Q: The target is the glutaredoxin domain of human thioredoxin reductase 3.

Target sequence: RRHLVGLIERSRVVIFSKSYCPHSTRVKELFSSLGVECNVLELDQVDDGARVQEVLSEITNQKTVPNIFVNKVHVGGCDQTFQAYQSGLLQKLLQEDLAYD

Starting minibinder sequence: QVEALRRAFTDSLERFVRKLRQGDDSAAYAFAKALAHYVIAARPSADEIEREHRELLGDLSPEQARRVERIIRRGVRIAQ

Modelled complex:
Amino acid sequence: RRHLVGLIERSRVVIFSKSYCPHSTRVKELFSSLGVECNVLELDQVDDGARVQEVLSEITNQKTVPNIFVNKVHVGGCDQTFQAYQSGLLQKLLQEDLAYD
Amino acid sequence: QVEALRRAFTDSLERFVRKLRQGDDSAAYAFAKALAHYVIAARPSADEIEREHRELLGDLSPEQARRVERIIRRGVRIAQ
């Protein structure tokens, strides 16, 4: 749990995904178009993937992938990330500097 | 629309405070998410939020209250 939270809090963008998920690709492309690097954890390719997904459900109430965080804020899945982009929320979250901790 | 977001934010704050009193901080991210949607729509100040919920925040230890206040201030700053 602590190392998962540490990853979220030190990363501008964290995407928890599965390597075969096309929704994750769409989200990665969105961030790439904005010039933003993402930390991606492919849960199907890590030993603890099921446990990580369980912890994510506990702290976010979201059981699905992709599961996206921007600057310590849980954005949600693919649809919610695009909705945040359309509303301007995603852009505001990306402007937040980690130094403002 | 704003009323629904205010209600969701208030519910999330109540849940986060209740869990914090039990030593459980697992609701922090859900709270921050509800806060982000609310502050974008309503544009409240951090002082307004803290004043409106002073009684609830008063149930927390000073350390716990500071944690909630930091999340609130960060969310409001994001909306600026």

A: All structures and binding outcomes here are computed rather than measured, with each verdict drawn from a predicted interface.

Q: What happens when the binder takes Ser26 to Thr and Ala32 to Arg?

A: Predicted affinity increases, and both mutations are carried forward. In binder helix 2, Ser26 only grazes target Glu58 and Ile59, whereas Thr26, with its extra methyl group, rests against Ile59. Ala32 hardly reaches target Val73, but Arg32 lies along Lys72 and Val73 and hydrogen-bonds to the Lys72 backbone, despite the like charges. The binder also shifts, and neither mutation can be credited alone.

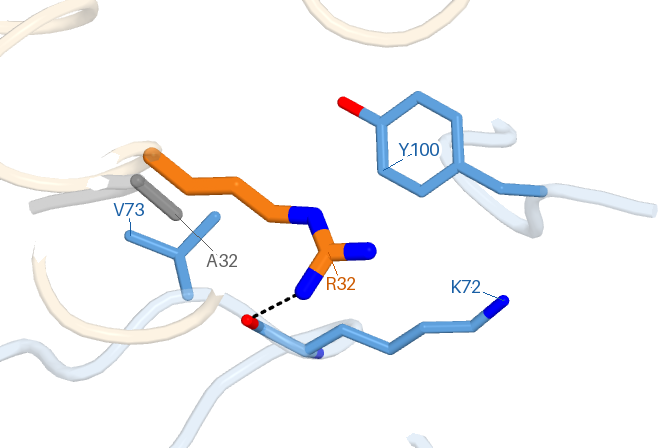
Binder Ala32 to Arg, with the old side chain gray, the new one orange, and target Lys72, Val73 and Tyr100 blue. Throughout, dashed lines are the polar contacts of just the one model drawn; a bond that most other predictions lack is treated as absent in the text.

Q: How about Tyr29 to Asn with Arg74 to Val?

A: This is a far poorer predicted binder, with no reliable placement on the target. Binder Tyr29, in helix 2, sits among target Ile8, Ile59, Phe69 and Lys72 and hydrogen-bonds to Glu9. Binder Arg74, in helix 4, meets target Leu98, Tyr100 and the Asp97 backbone. Small, polar Asn probably cannot replace the ring, though losing the arginine may also matter.

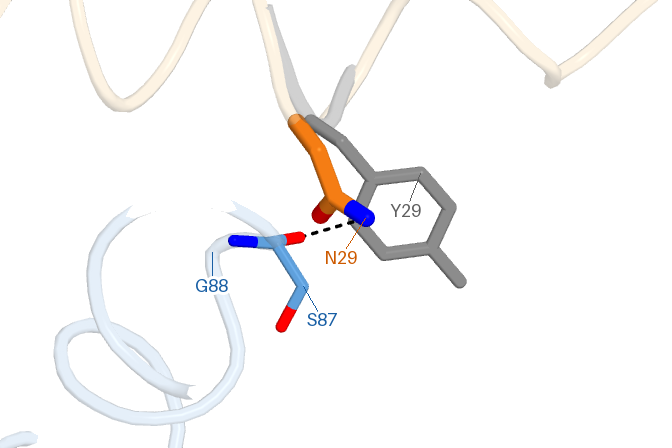
Binder Tyr29 to Asn, with the old binder superimposed on the new pose and target Ser87 and Gly88 drawn.

Q: And Tyr29 to Phe with Arg32 to Trp?

A: Predicted affinity decreases sharply, and the complex is too uncertain to show new contacts. Phe keeps the ring but lacks the hydroxyl that bonds to target Glu9, while Trp puts rigid bulk where flexible Arg follows target Lys72 and Val73. This variant alone cannot separate the two effects.

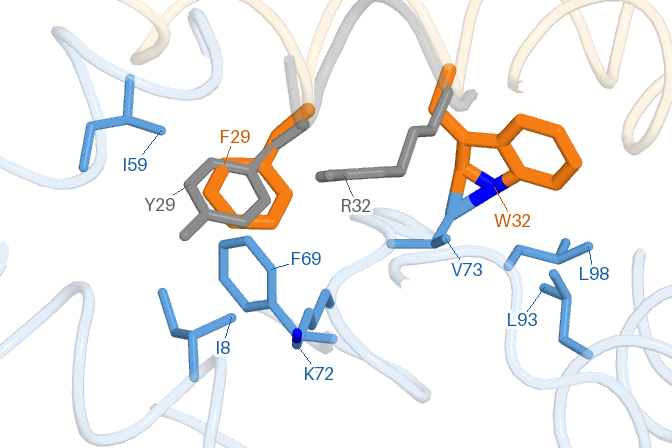
Binder Tyr29 to Phe and Arg32 to Trp, with target Ile8, Ile59, Phe69, Lys72 and Val73.

Q: What do Thr26 to Tyr and Tyr29 to Glu do?

A: They make a much poorer predicted binder that finds no dependable pose. Glu29 would bring a charge into a largely hydrophobic patch, close to the target's own Glu9. Tyr26 may also be too large for threonine's place against target Ile59.

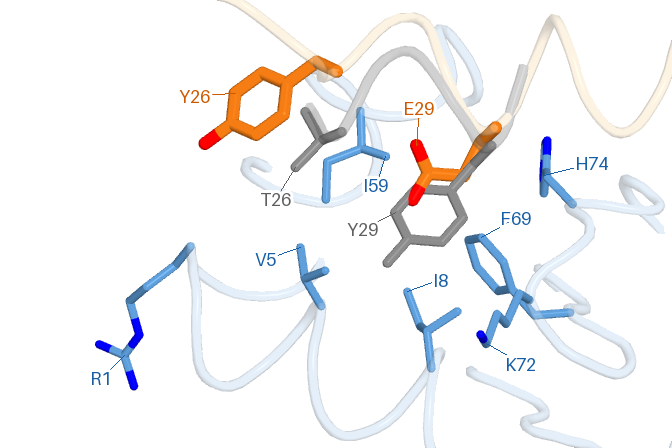
Binder Thr26 to Tyr and Tyr29 to Glu, with target Arg1, Val5, Ile8, Ile59 and Phe69.

Q: What about Ile40 to Ala on its own?

A: Predicted affinity decreases. Ile40, in binder helix 2, brushes target Leu89 and Lys92, and Ala40 makes no lasting contact. Binder Arg74 gains salt bridges to target Glu96 and Asp101 without making up the difference, which suggests that even light hydrophobic contact at position 40 is useful.

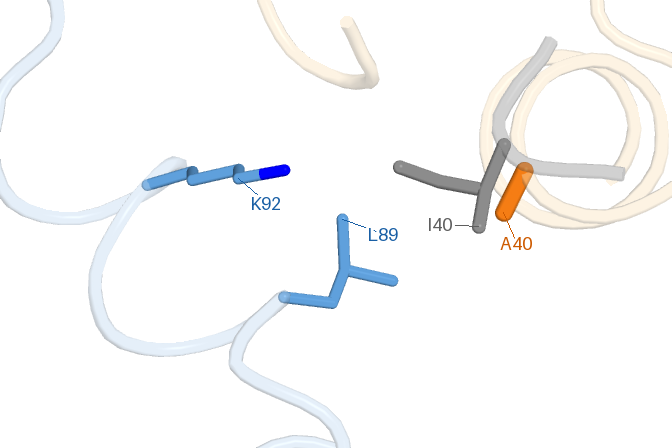
Binder Ile40 to Ala, with target Leu89 and Lys92.

Q: How does the variant with Tyr29 to Thr and Lys33 to Ser fare?

A: It is a far poorer predicted binder, and its position on the target is unresolved. Thr is probably too short to fill the tyrosine's site, and Ser lacks the long chain that binder Lys33 lays against target His74. Either loss could contribute.

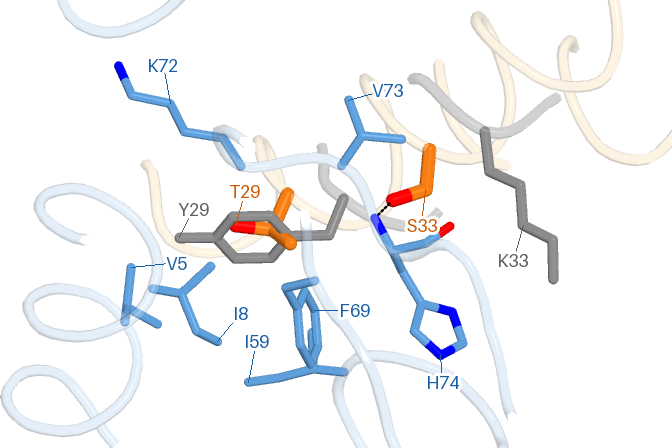
Binder Tyr29 to Thr and Lys33 to Ser, with target Ile8, Ile59, Phe69 and His74.

Q: And Tyr29 to Gln with Arg32 to Trp?

A: Again predicted affinity decreases greatly, leaving no trustworthy pose. Gln can form hydrogen bonds but offers no aromatic face to target Ile8, Ile59 and Phe69. Trp32 also removes the arginine that bonds to the target's Lys72 backbone, so the blame may be shared.

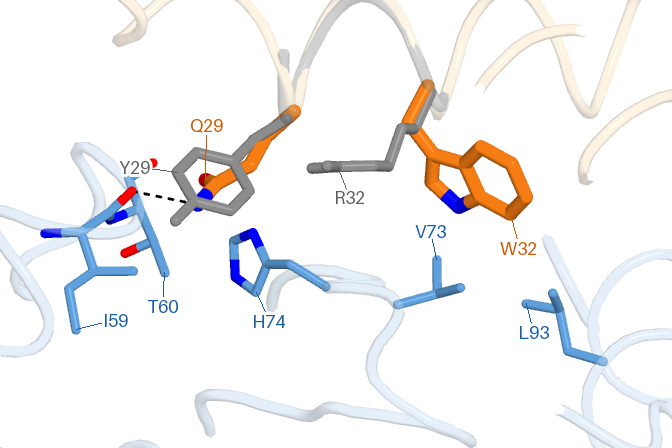
Binder Tyr29 to Gln and Arg32 to Trp, with the old binder overlaid on the new pose and target Ile59, Thr60, Val73 and His74 drawn.

Q: What comes of Val2 to Ala with Tyr29 to Phe?

A: Predicted affinity is about the same, and neither mutation is kept. Position 2, in binder helix 1, has no stable target contact either way. Phe29 loses the hydrogen bond to target Glu9 but fills the same site and also touches Val5. The ring therefore seems to matter more than the hydroxyl, making Trp32 the likelier problem in its earlier pairing with Phe29.

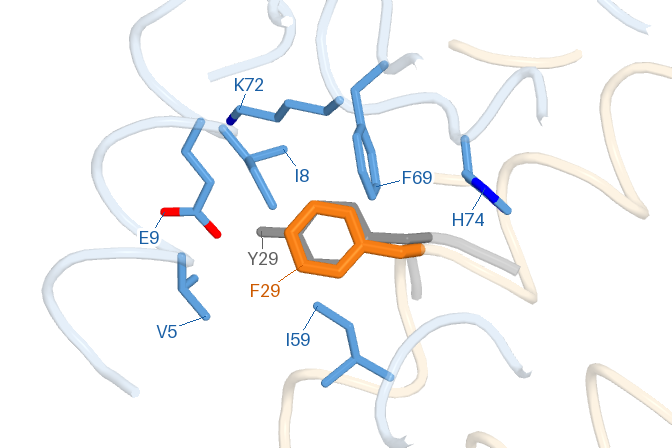
Binder Tyr29 to Phe, with target Val5, Ile8, Glu9, Ile59, Phe69 and Lys72.

Q: What does Arg43 to Gly do?

A: It gives a poorer predicted binder. Neither residue at this binder loop position holds a contact with the target, so direct contacts do not explain the result. Glycine might loosen the loop after helix 2.

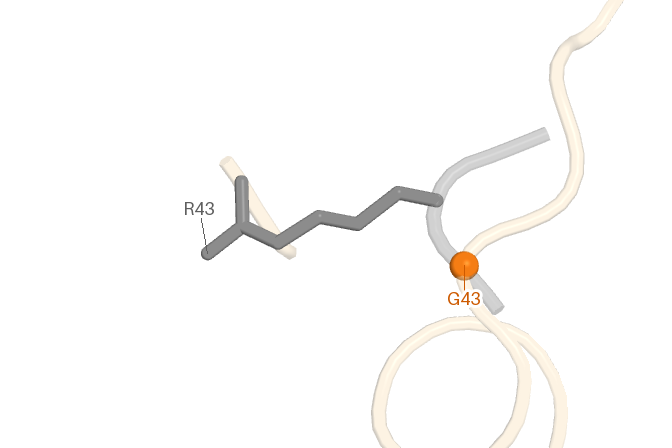
Binder Arg43 to Gly, with no target residue near enough to draw.

Q: And Thr26 to Phe?

A: Predicted affinity decreases. Phe26 lies against target Arg1 and Val5 instead of Ile59, and binder Arg32 loses its hydrogen bond to the target's Lys72 backbone. A compact side chain seems to suit the spot beside Ile59 better than a large ring.

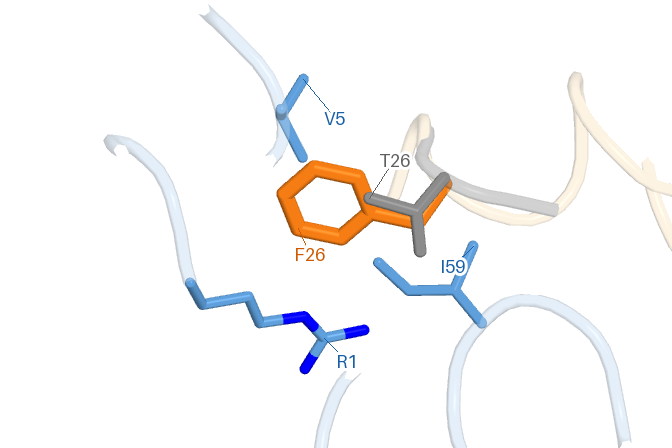
Binder Thr26 to Phe, with target Arg1, Val5 and Ile59.

Q: How about Arg32 to Tyr with Ile40 to Phe?

A: The result is a much poorer predicted binder, without a credible docked position. Rings replace both the arginine along target Lys72 and Val73 and the isoleucine near target Leu89 and Lys92. Crowding at either site is plausible, and at position 32 it would fit the Trp variants too.

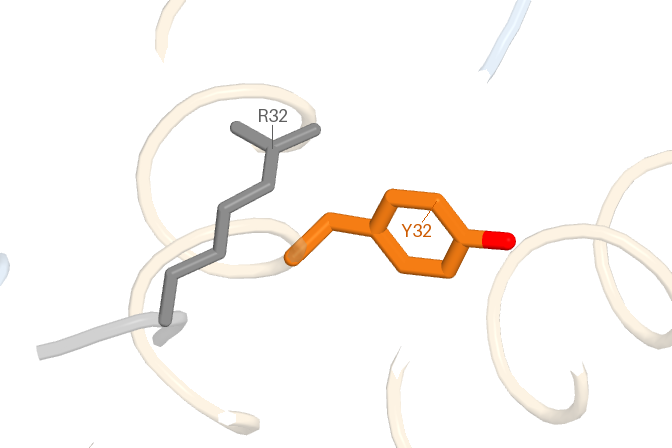
Binder Arg32 to Tyr, with the old binder superimposed on the new pose and no target residue near enough to draw.

Q: What happens with Ile71 to Trp?

A: Predicted affinity increases, and this becomes the best design so far. Ile71, in binder helix 4, has no consistent target contact, whereas the larger indole reaches target Lys72, plausibly covering the hydrocarbon part of the lysine. Binder Arg32 meanwhile gives up its close approach to that positive residue and forms a salt bridge with target Glu9, which may also help.

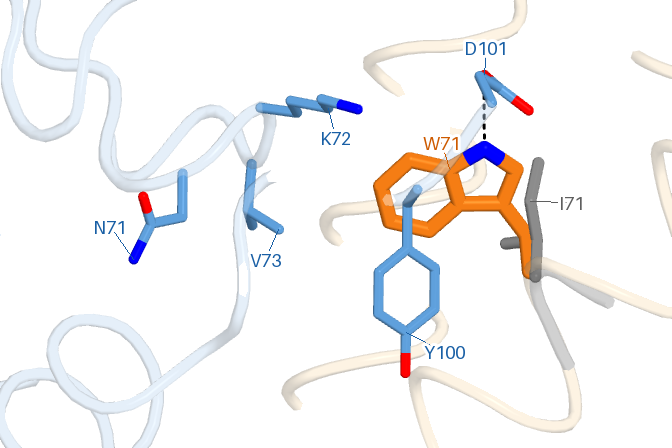
Binder Ile71 to Trp, with target Asn71, Lys72, Val73, Tyr100 and Asp101.

Q: With Trp71 in place, what does Ala36 to Leu do?

A: It leaves predicted affinity essentially unchanged, so Ala stays. In binder helix 2, Ala36 lightly touches target Val73 and Leu89. Leu36 sits more firmly against Val73, but binder Ile40 loses target Lys92. There appears to be room for the larger side chain, with no net benefit.

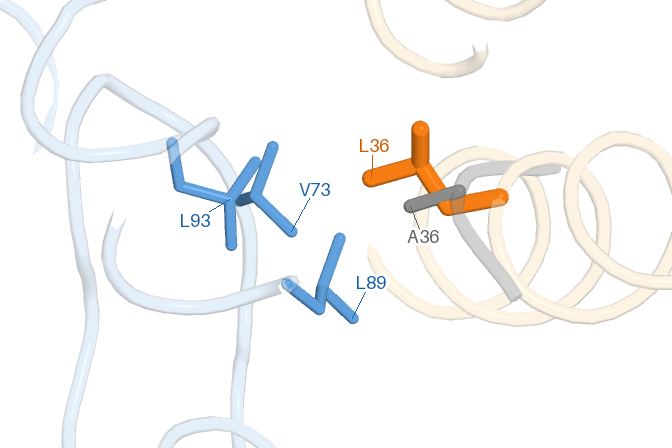
Binder Ala36 to Leu, with target Val73, Leu89 and Leu93.

Q: And Arg77 to Phe with Ile78 to Asn?

A: That variant is a far poorer predicted binder, with no convincing pose. In binder helix 4, Arg77 only skims target Glu96 and Tyr100, while Ile78 nestles against Lys92, Leu93 and Glu96. Putting polar Asn in place of that hydrophobic contact is the likelier cause, though the mutations are not separated.

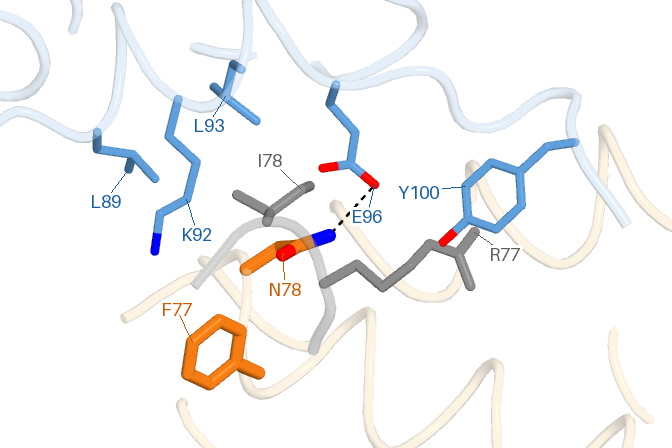
Binder Arg77 to Phe and Ile78 to Asn, with target Lys92, Leu93, Glu96 and Tyr100.

Q: What about Lys33 to Tyr?

A: Predicted affinity holds about level, and the mutation is not kept. Lys33 leans on target His74 and hydrogen-bonds to target Gln80. Tyr33 spreads over target Val73, His74, Val75 and Leu89, but the binder shifts and its Arg32 loses the salt bridge to target Glu9. The gains and losses may cancel.

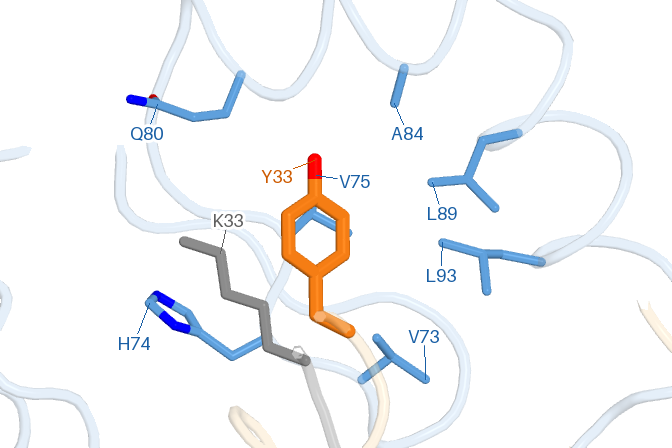
Binder Lys33 to Tyr, with target Val73, His74, Val75, Gln80 and Leu89.

Q: How does the binder respond to Ile40 to Leu with Gln80 to Glu?

A: Predicted affinity decreases slightly. Leu40 keeps isoleucine's contact with target Leu89 but loses Lys92, which the binder's terminal residue 80 only grazes as either Gln or Glu. Binder Trp71 also parts from target Lys72. Isoleucine's branching may fit better, but the added charge cannot be ruled out as a cause.

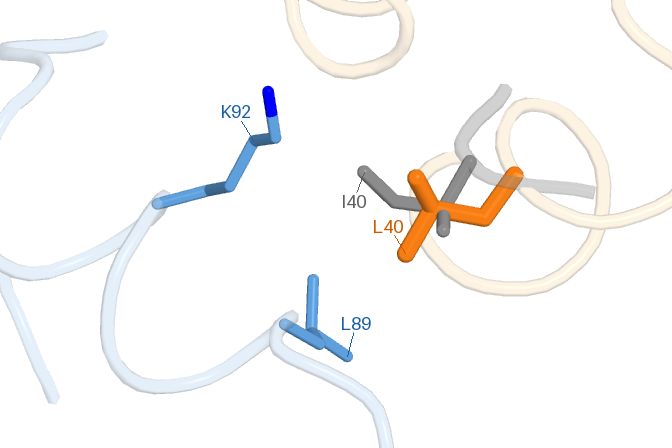
Binder Ile40 to Leu, with target Leu89 and Lys92.

Q: And His37 to Tyr?

A: This is a much poorer predicted binder. Both rings, in binder helix 2, contact target Leu89, so that contact does not explain the large drop. Elsewhere, binder Ile40 loses target Lys92 and binder Arg74 loses its salt bridge to target Glu96, suggesting that the longer ring disturbs the surrounding fit.

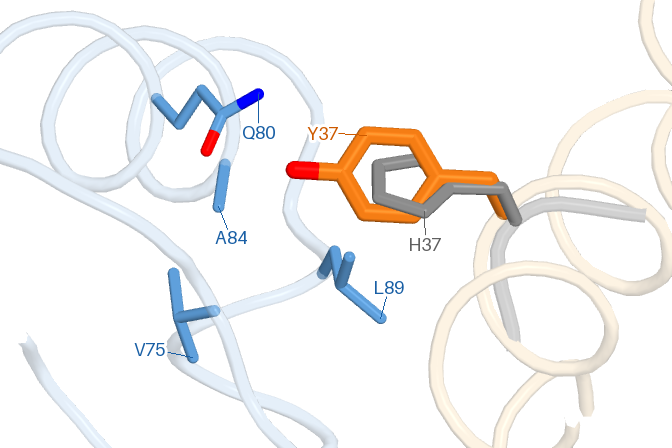
Binder His37 to Tyr, with target Val75, Gln80, Ala84 and Leu89.

Q: What do Lys33 to Gly and Asp59 to Leu do?

A: Predicted affinity increases greatly, and both mutations join the best design so far. Gly33 gives up lysine's hydrogen bond to target Gln80 and only brushes Val73 and His74. The binder shifts, with its Tyr29 now bonded backbone to backbone with target His74 and its Arg15 bonded to the backbone of target Glu58 and Ile59. Removing the side chain may let helix 2 settle closer to the target strand. Position 59, in binder helix 3, has no steady contact before or after, but Leu could act through the binder's fold, so the credit belongs to the pair.

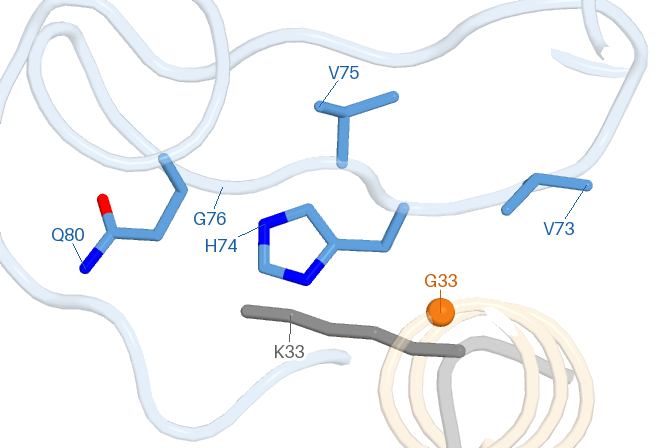
Binder Lys33 to Gly, with target Val73, His74, Val75, Gly76 and Gln80.

Q: What does Tyr29 to Phe do on its own in this design?

A: Predicted affinity stays much the same, and Tyr is retained. Phe29 keeps the contacts with target Ile8, Glu9, Phe69 and Lys72 and the backbone bond to His74, and it adds Val5. The hydroxyl's bond to Glu9 again looks dispensable.

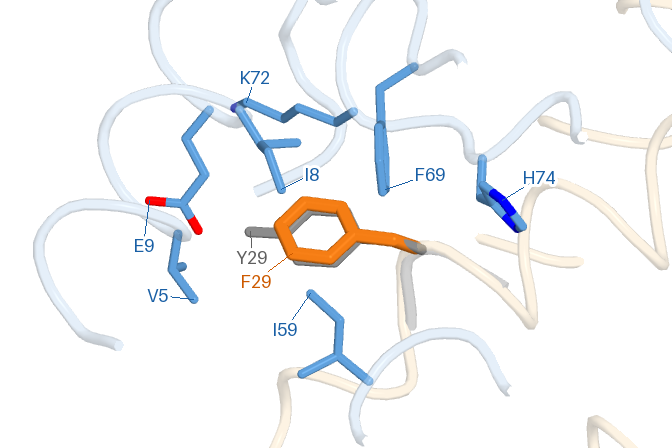
Binder Tyr29 to Phe, with target Val5, Ile8, Glu9, Phe69, Lys72 and His74.

Q: Which design ranks best overall?

A: The one carrying Ser26 to Thr, Ala32 to Arg, Lys33 to Gly, Asp59 to Leu and Ile71 to Trp. It is a far better predicted binder than the start, and its interface is modelled with confidence.

Its sequence: QVEALRRAFTDSLERFVRKLRQGDDTAAYAFRGALAHYVIAARPSADEIEREHRELLGLLSPEQARRVERWIRRGVRIAQ

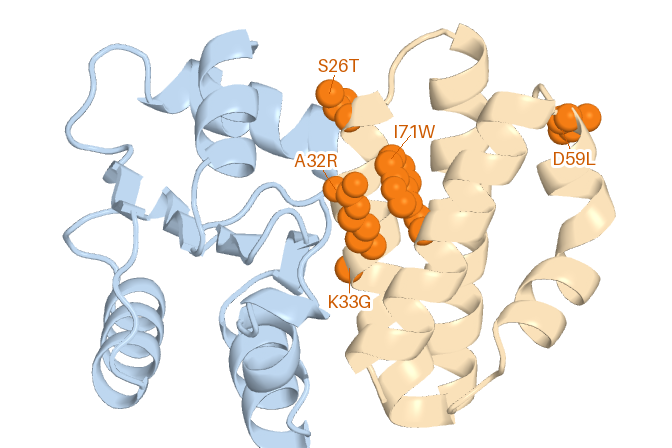
The whole final complex, with the target pale blue, the binder pale orange and the side chains that differ from the start as orange spheres.

Q: What does this target want from a binder?

A: The predictions favor a helix lying close along the target's Val73 to Val75 strand, anchored by Tyr or Phe at binder position 29 against target Ile8, Phe69 and Lys72. Around that ring, they favor compact Thr26 against target Ile59 and flexible Arg32 bonding to the target's Lys72 backbone. Binder Gly33 is favored in combination with Leu59. Further along the helix, His37 and Ile40 cover target Leu89, and binder position 36 accepts Ala or Leu.

On binder helix 4, the predictions favor a large ring at position 71, where Trp joins Arg74 against target Tyr100 in the best design, and probably a hydrophobic residue at 78 against target Lys92. Polar contacts complete the modelled interface, including salt bridges from binder Asp24 to target Arg1 and from binder Arg74 to target Asp101.

They disfavor Phe26, Tyr37, Ala40 and Gly43 in the binder, each seen alone. Polar, nonaromatic residues at 29, aromatic rings at 32 and Asn at 78 also look best avoided, though that evidence comes only from paired mutations.